# Side-chain variation in a nanobody directed at a Nitrospira protein

The target is a surface-adhesin protein E-like domain-containing protein from an unclassified Nitrospira, possibly a single domain of it: MSFSIRFCRRWPVACGSLFIALLVLSTSPASAEWVEVGTTDEATVYADPATIQRKGDTVKMWHLHNFKTAQTVLKKSYLSSRSQDEYDCTEDRHRARASTSFSGSMGSGKVRSSYSIKGKWEPVPLGTVTHSLWKVACEKQ

The starting binder is a nanobody (VHH): QVQLVESGGGLVQAGGSLRLSCAASGSIRYPYVMGWYRQAPGKQRELVAAIDYNGETDYADSVKGRFTLSRDNAKNTVYLQMNSLKPEDTAVYYCNVYTYGQYWGQGTQVTVSS

Co-folded model of the target and the binder:
């Protein structure tokens, strides 16, 4: 049950001296800007708000599933997947655009599979991790 | 929720062919794999064939060279072409989607007479 929020993304001094001290004490690899948005039975799910790309009324954003146990599919084993979805911020819909699975946790290790996806628009169900991702992408409460 | 609709089963003579299809609908999460399992009376359910989103396949040894699995990603549908059918292929065939968990169809009977 840990909730990680990174402050002052990619700027070491934007949040004043107290945040600089906390950033030093809590540093993980500087390239990771994951925001935990929830858990499922299978995984802890993270958003990457720094990857938000806006195009009119839609938004693309990467997210990550960090699996609790290794997943084995077609004789390939992986511990995490990084996916890009597109979100419709006006009609509460989403669609898949890309997905990559990794042998290690948190997007580390070898790539196991990589997909370019033309997903169909699907509703964002209330009370789901997908809805939490939609809120982050669309900057909603 | 993922819903699976199977079709194409039936009765066929040994040496004949059948084509099964399975359409998935609902909220499908990526990455995902679709495929077919089968279960004969008194036996455990076994993998027949699976295919990922890019078309990479895995087949049971007993069906290699006779069965071909393909997919149409625009329709979230897979097709199992079953050629050179043998009485040993008689089973209930179940569509399966694996995406952070498994979803199963109701099953379709395939019966191969000698």
């Amino acid at each position: 049950m840990s909730f990680s929020i990174r402050f002052c993304r990619r700027w070491p001094v934007a949040c004043g001296s107290l945040f600089i001290a906390l950033l030093v004490l809590s540093t993980s690899p500087a390239s990771a800007e994951w925001v935990e948005v929830g858990t499922t039975d299978e995984a802890t799910v993270y958003a990457d708000p720094a990857t938000i790309q806006r195009k009119g009324d839609t938004v693309k954003m990467w997210h990550l599933h960090n699996f609790k146990t290794a997943q084995t599919v077609l004789k390939k084993s992986y511990l995490s997947s990084r996916s890009q979805d597109e979100y419709d911020c006006t009609e509460d819909r989403h669609r898949a655009r890309a997905s990559t699975s990794f042998s290690g946790s948190m997007g580390s290790g070898k790539v196991r599979s990589s997909y370019s996806i033309k997903g169909k628009w699907e509703p964002v169900p209330l009370g789901t991790v997908t809805h939490s991702l939609w809120k982050v992408a669309c900057e909603k409460q | 929720q993922v819903q699976l609709v199977e079709s194409g089963g039936g009765l066929v003579q040994a040496g004949g062919s059948l084509r099964l299809s399975c359409a998935a609908s609902g909220s499908i999460r990526y990455p995902y794999v679709m495929g077919w399992y089968r279960q004969a009376p008194g036996k455990q359910r076994e993998l027949v064939a699976a295919i990922d989103y890019n078309g990479e396949t895995d087949y049971a040894d007993s069906v290699k060279g006779r069965f071909t699995l393909s997919r149409d990603n625009a329709k979230n549908t897979v097709y199992l072409q079953m050629n050179s059918l043998k009485p040993e292929d008689t089973a209930v065939y179940y569509c399966n989607v694996y995406t952070y968990g498994q979803y199963w169809g109701q099953g379709t009977q395939v019966t191969v007479s000698s």

The site consists mainly of target strands, which present aromatic, aliphatic and polar side chains such as F67, V73, S81, Y115 and I117. Target loops add L74 and charged residues, including E42 and K75. Numbering is sequential along each chain and follows no antibody scheme. All structures and binding outcomes here are computed, not measured.

## 1. Position 30 in CDR1

The first variant changes Y to Q at position 30, and computed binding stays about level. The binder's tyrosine rests against target A96 and I117, whereas glutamine keeps only I117. Tyrosine's ring seems to offer little net advantage over a flexible polar chain here. The starting design remains the running best.

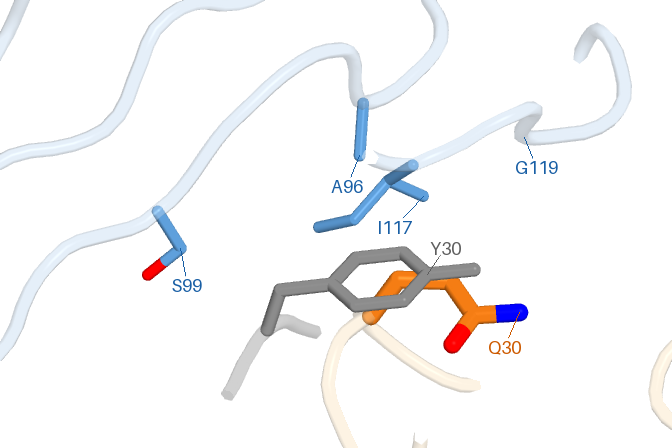
Y to Q at position 30 beside target A96, S99 and I117, with the old side chain gray, the new one orange and target residues blue. These views use one predicted model apiece and draw its polar contacts as dashes; the text counts only contacts that most of the models share.

## 2. Position 98 in CDR3

With Y to A at position 98, the design comes out ahead in the prediction and becomes the running best. Alanine gives up the tyrosine's hydrogen bond to target Q71 and its contact with V73. Meanwhile, binder Y30 reaches target S99 and binder P31 reaches target Y78. Removing the ring may let this version of CDR1 settle more closely, offsetting the local loss.

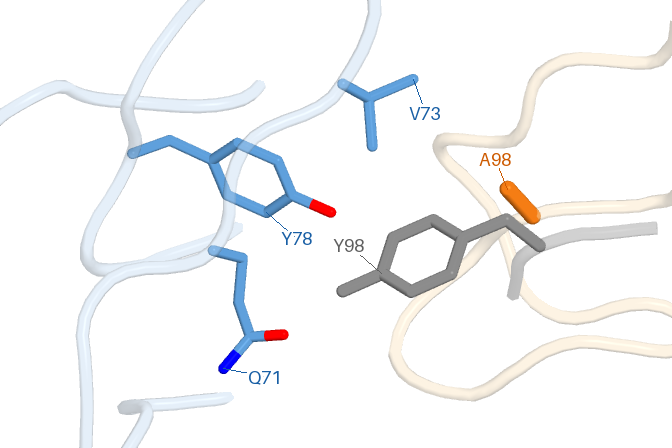
Y to A at position 98, with target Q71, V73 and Y78.

## 3. Position 58 in CDR2

Changing D to S at position 58 lowers computed binding, so the mutation is dropped. Aspartate forms a salt bridge with target K75, while the uncharged serine only grazes target L74. Binder Y30 also loses target S99, although binder Y100 gains a hydrogen bond to target S81. Losing a negative charge beside the lysine is a plausible cause.

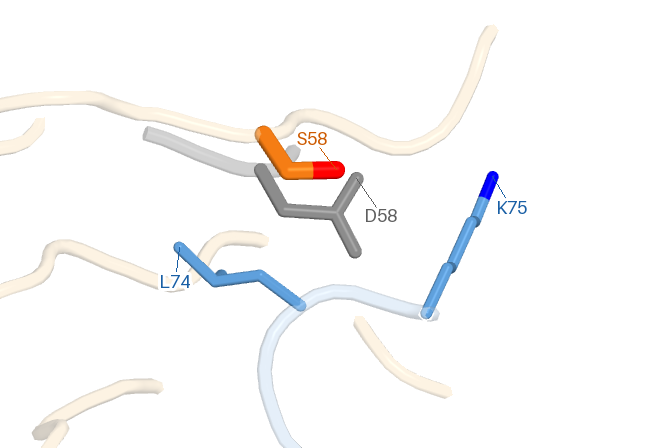
D to S at position 58, with target L74 and K75.

## 4. Position 50 in CDR2

The variant with A to S at position 50 ranks far lower and is discarded. Alanine makes only marginal contact with target L74, and with serine the complex cannot be modelled reliably. A hydroxyl may be unwelcome near the leucine, but the contacts do not explain so large an effect.

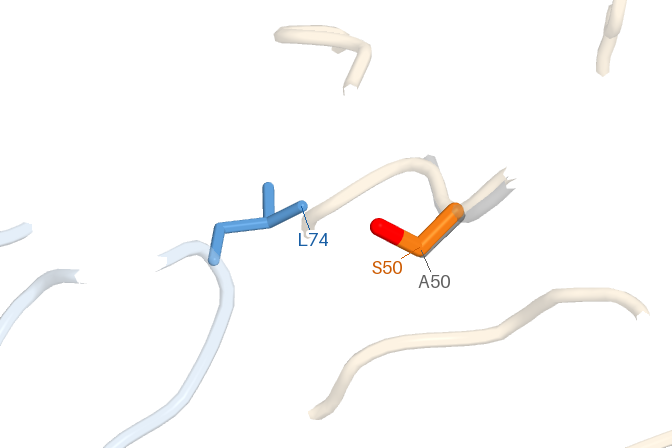
A to S at position 50 near target L74, with the variant overlaid on the earlier design's pose.

## 5. Position 30 in CDR1

Computed binding goes up with Y to F at position 30, giving a new running best. Phenylalanine retains the tyrosine's contacts with target A96, S99 and I117 and adds target Y115. The residues differ only by a hydroxyl, whose removal probably lets the ring sit better on this largely nonpolar patch.

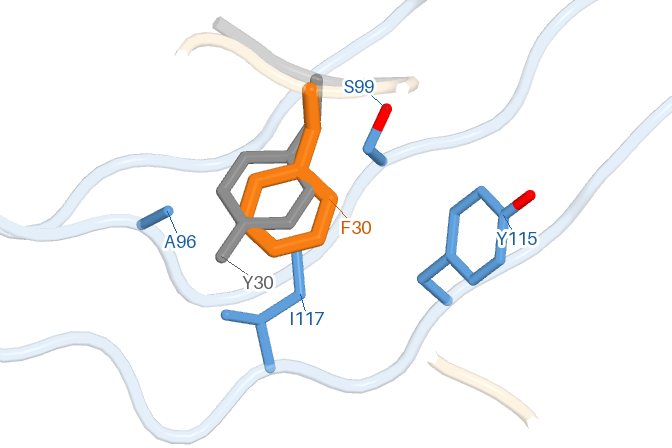
Y to F at position 30, with target A96, S99, Y115 and I117.

## 6. Position 58 in CDR2

Replacing D with E at position 58 leaves the prediction essentially unchanged. Both acids lie against target K75 and form a salt bridge with it, so the flexible lysine apparently accommodates either length. The running best keeps aspartate.

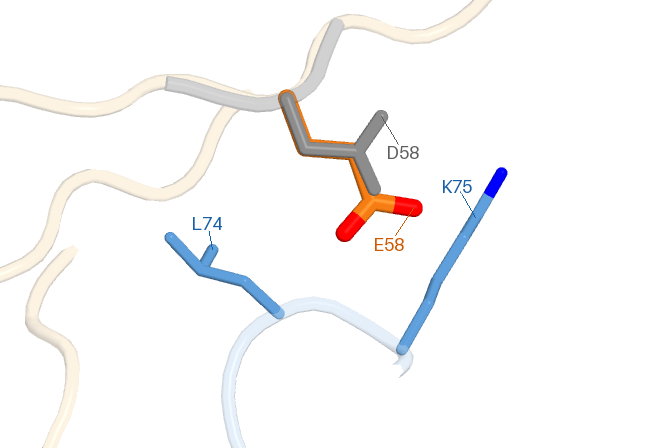
D to E at position 58, with target L74 and K75.

## 7. Positions 31, 32, 58 and 101

This variant combines P to I at position 31, Y to R at position 32, D to E at position 58 and G to K at position 101. It ranks higher, and all four mutations are carried forward.

In CDR1, I31 gives up the proline's contacts with target V73, Y78 and Y115. Binder R32, replacing a tyrosine with no stable partner, meets target V73 and hydrogen-bonds to S99. The unchanged binder R29 now forms a salt bridge with target D85 and lies along H94 and A96, while binder S27 loses its hydrogen bond to target E122. Elsewhere, binder E58 preserves the bridge to target K75, and binder K101 takes over from Y100 beside the acidic target E42. A rearranged CDR1 may underlie the gain, but no single mutation can be credited.

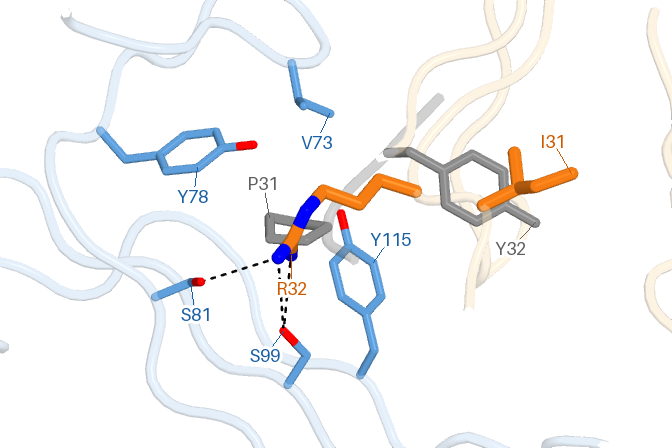
P to I at position 31 and Y to R at position 32, with target V73, Y78, S99 and Y115, and the old binder overlaid on the new pose.

## 8. Positions 27, 32, 56 and 100

Together, S to D at position 27, R to K at position 32, E to F at position 56 and Y to T at position 100 come out far behind in the prediction. None is kept, and the variant yields no trustworthy pose.

Several losses are possible. Binder F56 cannot reproduce the salt bridge to target K76, T100 lacks the ring that covers target H65 and F67, and K32 may not match arginine's hydrogen bond to target S99. Binder D27 also places an acid near target E122. These effects cannot be separated.

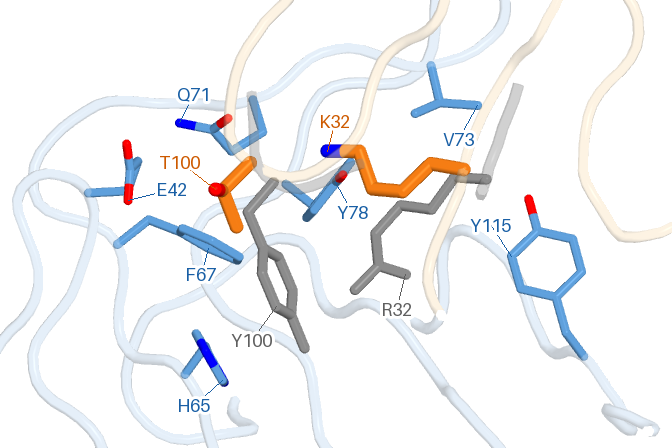
Y to T at position 100 and R to K at position 32, with target H65, F67, V73 and Y115, and the variant overlaid on the earlier design's pose.

## 9. Positions 27 and 98

Pairing S to G at position 27 with A to Y at position 98 raises computed binding, and this variant becomes the running best. Glycine, like serine, only brushes target E122. The restored tyrosine hydrogen-bonds to target Q71 and Y78 and leans on V73. Binder Y100 regains its hydrogen bond to target S81, while binder E58 loses its salt bridge.

Since removing Y98 helps in variant 2, its value may depend on the surrounding CDR1, which has since changed. The flexibility of glycine could also account for the gain.

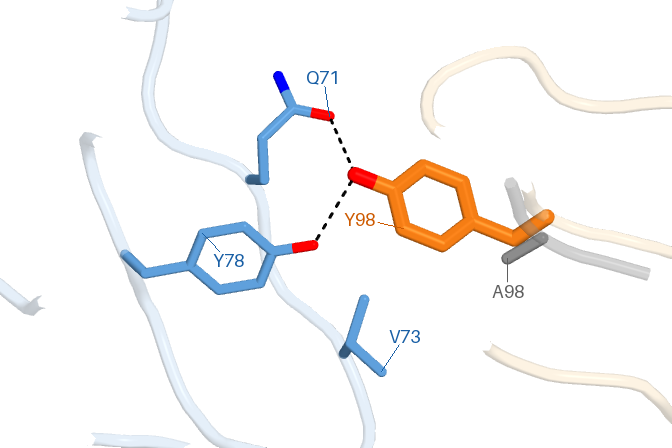
A to Y at position 98, with target Q71, V73 and Y78.

## 10. Position 30 in CDR1

With F to S at position 30, computed binding falls sharply, and phenylalanine stays. Its ring lies against target Y115 and I117, whereas serine scarcely reaches target A96 and I117. Neighbouring binder R29 also loses some contact with target D85 and A96. Serine is probably too small to cover the patch, and a recovered salt bridge from binder E58 to target K75 does not compensate.

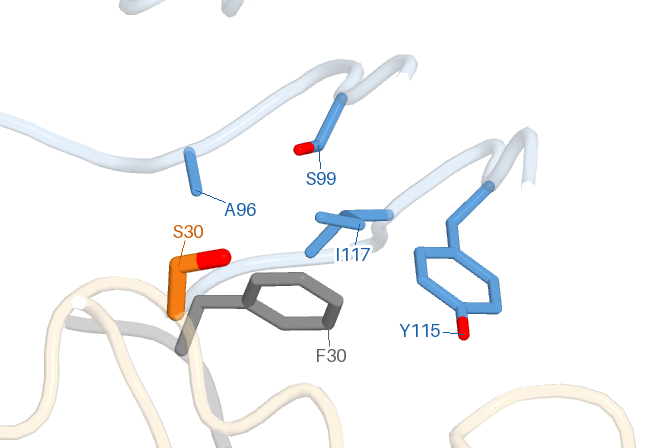
F to S at position 30, with target A96, S99, Y115 and I117.

## 11. Positions 28, 29, 53 and 100

The mutations here are I to F at position 28, R to H at position 29, Y to L at position 53 and Y to N at position 100. The variant ranks much lower and is set aside.

Binder position 28 remains peripheral, near target E122. Binder H29 trades the salt bridge with target D85 for a hydrogen bond. Binder L53 still meets target Y115 and I117 but cannot hydrogen-bond to the K118 backbone. Binder N100 hydrogen-bonds to target H65 and touches F67, yet loses S81. Binder F30 also shifts off target Y115, and the framework's A74 loses its backbone hydrogen bond to target K120. The decline may reflect these losses in combination.

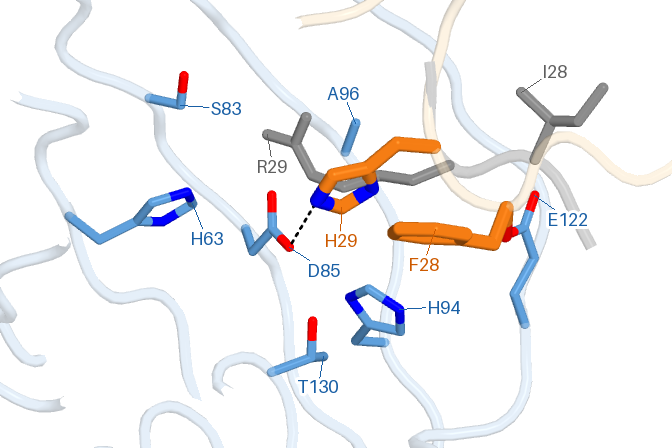
R to H at position 29 and I to F at position 28, with target D85, H94, A96 and E122.

## 12. Position 58 in CDR2

Reverting E to D at position 58 makes no clear difference to computed binding, and glutamate is retained. Aspartate restores the salt bridge with target K75 but gives up glutamate's contact with target L74. As in variant 6, the acids appear interchangeable.

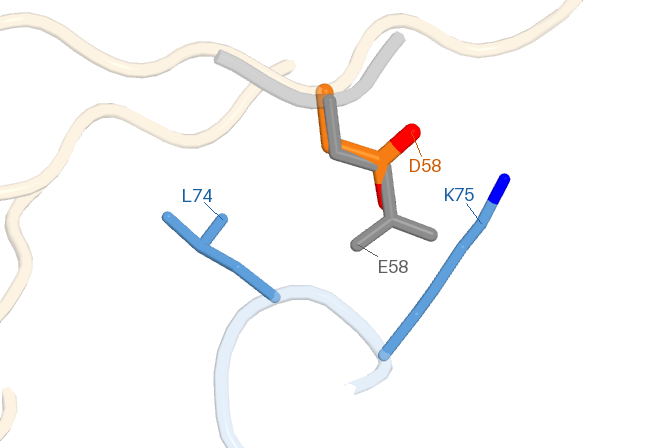
E to D at position 58, with target L74 and K75.

## 13. Positions 30, 52, 53 and 57

A variant carrying F to W at position 30, D to L at position 52, Y to G at position 53 and T to D at position 57 finishes well behind in the prediction. The running best stands.

No dependable complex emerges, so explanations are tentative. Binder W30 may be too bulky, L52 cannot supply aspartate's hydrogen bond to target Y115, and G53 has no side chain to cover target Y115 and I117. Binder D57 adds charge near target L74. Tryptophan cannot be judged separately from this extensive change to CDR2.

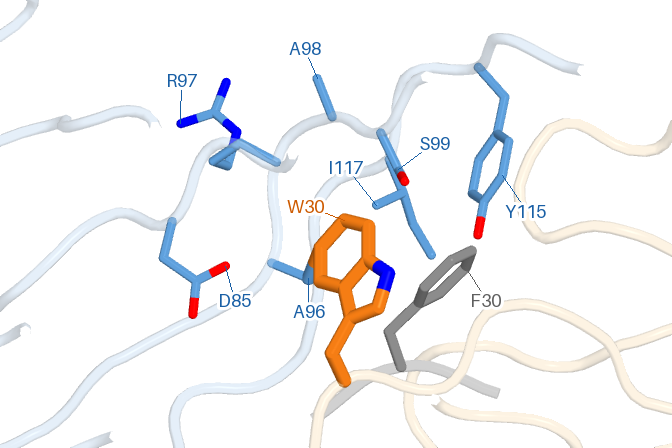
F to W at position 30, with target A96, S99, Y115 and I117.

## 14. Position 30 in CDR1

Computed binding goes down with F to Y at position 30, so the mutation is not adopted. Tyrosine hydrogen-bonds to target S99 and keeps I117 but leaves Y115. Binder Y100 loses its bond to target S81, while binder E58 regains its salt bridge. In agreement with variant 5, the hydroxyl seems to draw the ring away from a more favorable nonpolar contact.

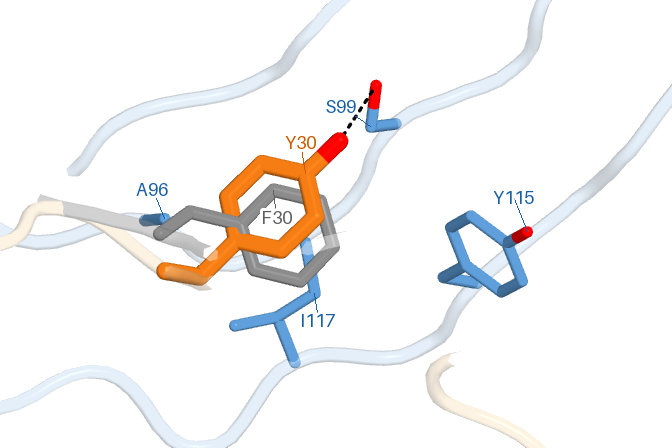
F to Y at position 30, with target A96, S99, Y115 and I117.

## 15. Positions 27, 52, 58 and 98

Combining G to I at position 27, D to P at position 52, E to R at position 58 and Y to W at position 98 produces a large drop in computed binding. None is carried forward.

Binder I27 has no stable partner. Binder P52 loses target L74 and the hydrogen bond to Y115, and R58, now sharing the charge of target K75, no longer contacts it. Binder W98 rests on target T72 and V73 without tyrosine's hydrogen bonds. Binder N54 and E56 also lose their links to target S114 and K76, respectively. Disruption of CDR2 may therefore outweigh a new salt bridge between binder K101 and target E42.

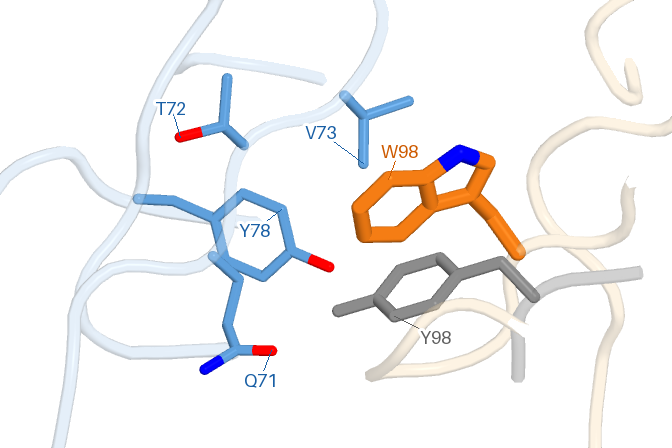
Y to W at position 98, with target Q71, T72, V73 and Y78.

## The resulting design and its interface

The best design overall is variant 9, which ranks far higher than the start and has a confidently predicted interface: QVQLVESGGGLVQAGGSLRLSCAASGGIRFIRVMGWYRQAPGKQRELVAAIDYNGETEYADSVKGRFTLSRDNAKNTVYLQMNSLKPEDTAVYYCNVYTYKQYWGQGTQVTVSS

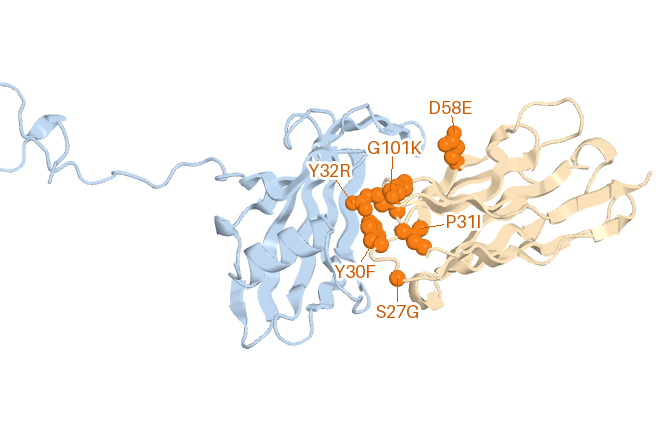
The whole final complex, with the target pale blue, the binder pale orange and side chains that differ from the start as orange spheres.

Single mutations give the clearest guidance. The predictions favor phenylalanine at binder position 30, against target Y115 and I117, over tyrosine and especially serine. They favor either acid at position 58 near target K75, although its salt bridge comes and goes, and alanine over serine at position 50.

The remaining preferences rest largely on modelled contacts and combined mutations. In the binder's CDR1, arginines at 29 and 32 engage target D85 and S99. In CDR2, D52, Y53 and N54 surround target Y115 with close contacts and nearby hydrogen bonds, while acidic E56 pairs with target K76. In CDR3, Y100 covers target H65 and F67, and K101 sits beside target E42. Binder Y98 can bond to target Q71 and Y78, but its benefit appears to depend on context.

Overall, the predictions favor aromatic coverage of the target's strands, bordered by complementary charges. They disfavor serine at binder positions 30, 50 and 58, and combinations that strip away the tyrosines at 53 or 100 or the acidic side chains of CDR2.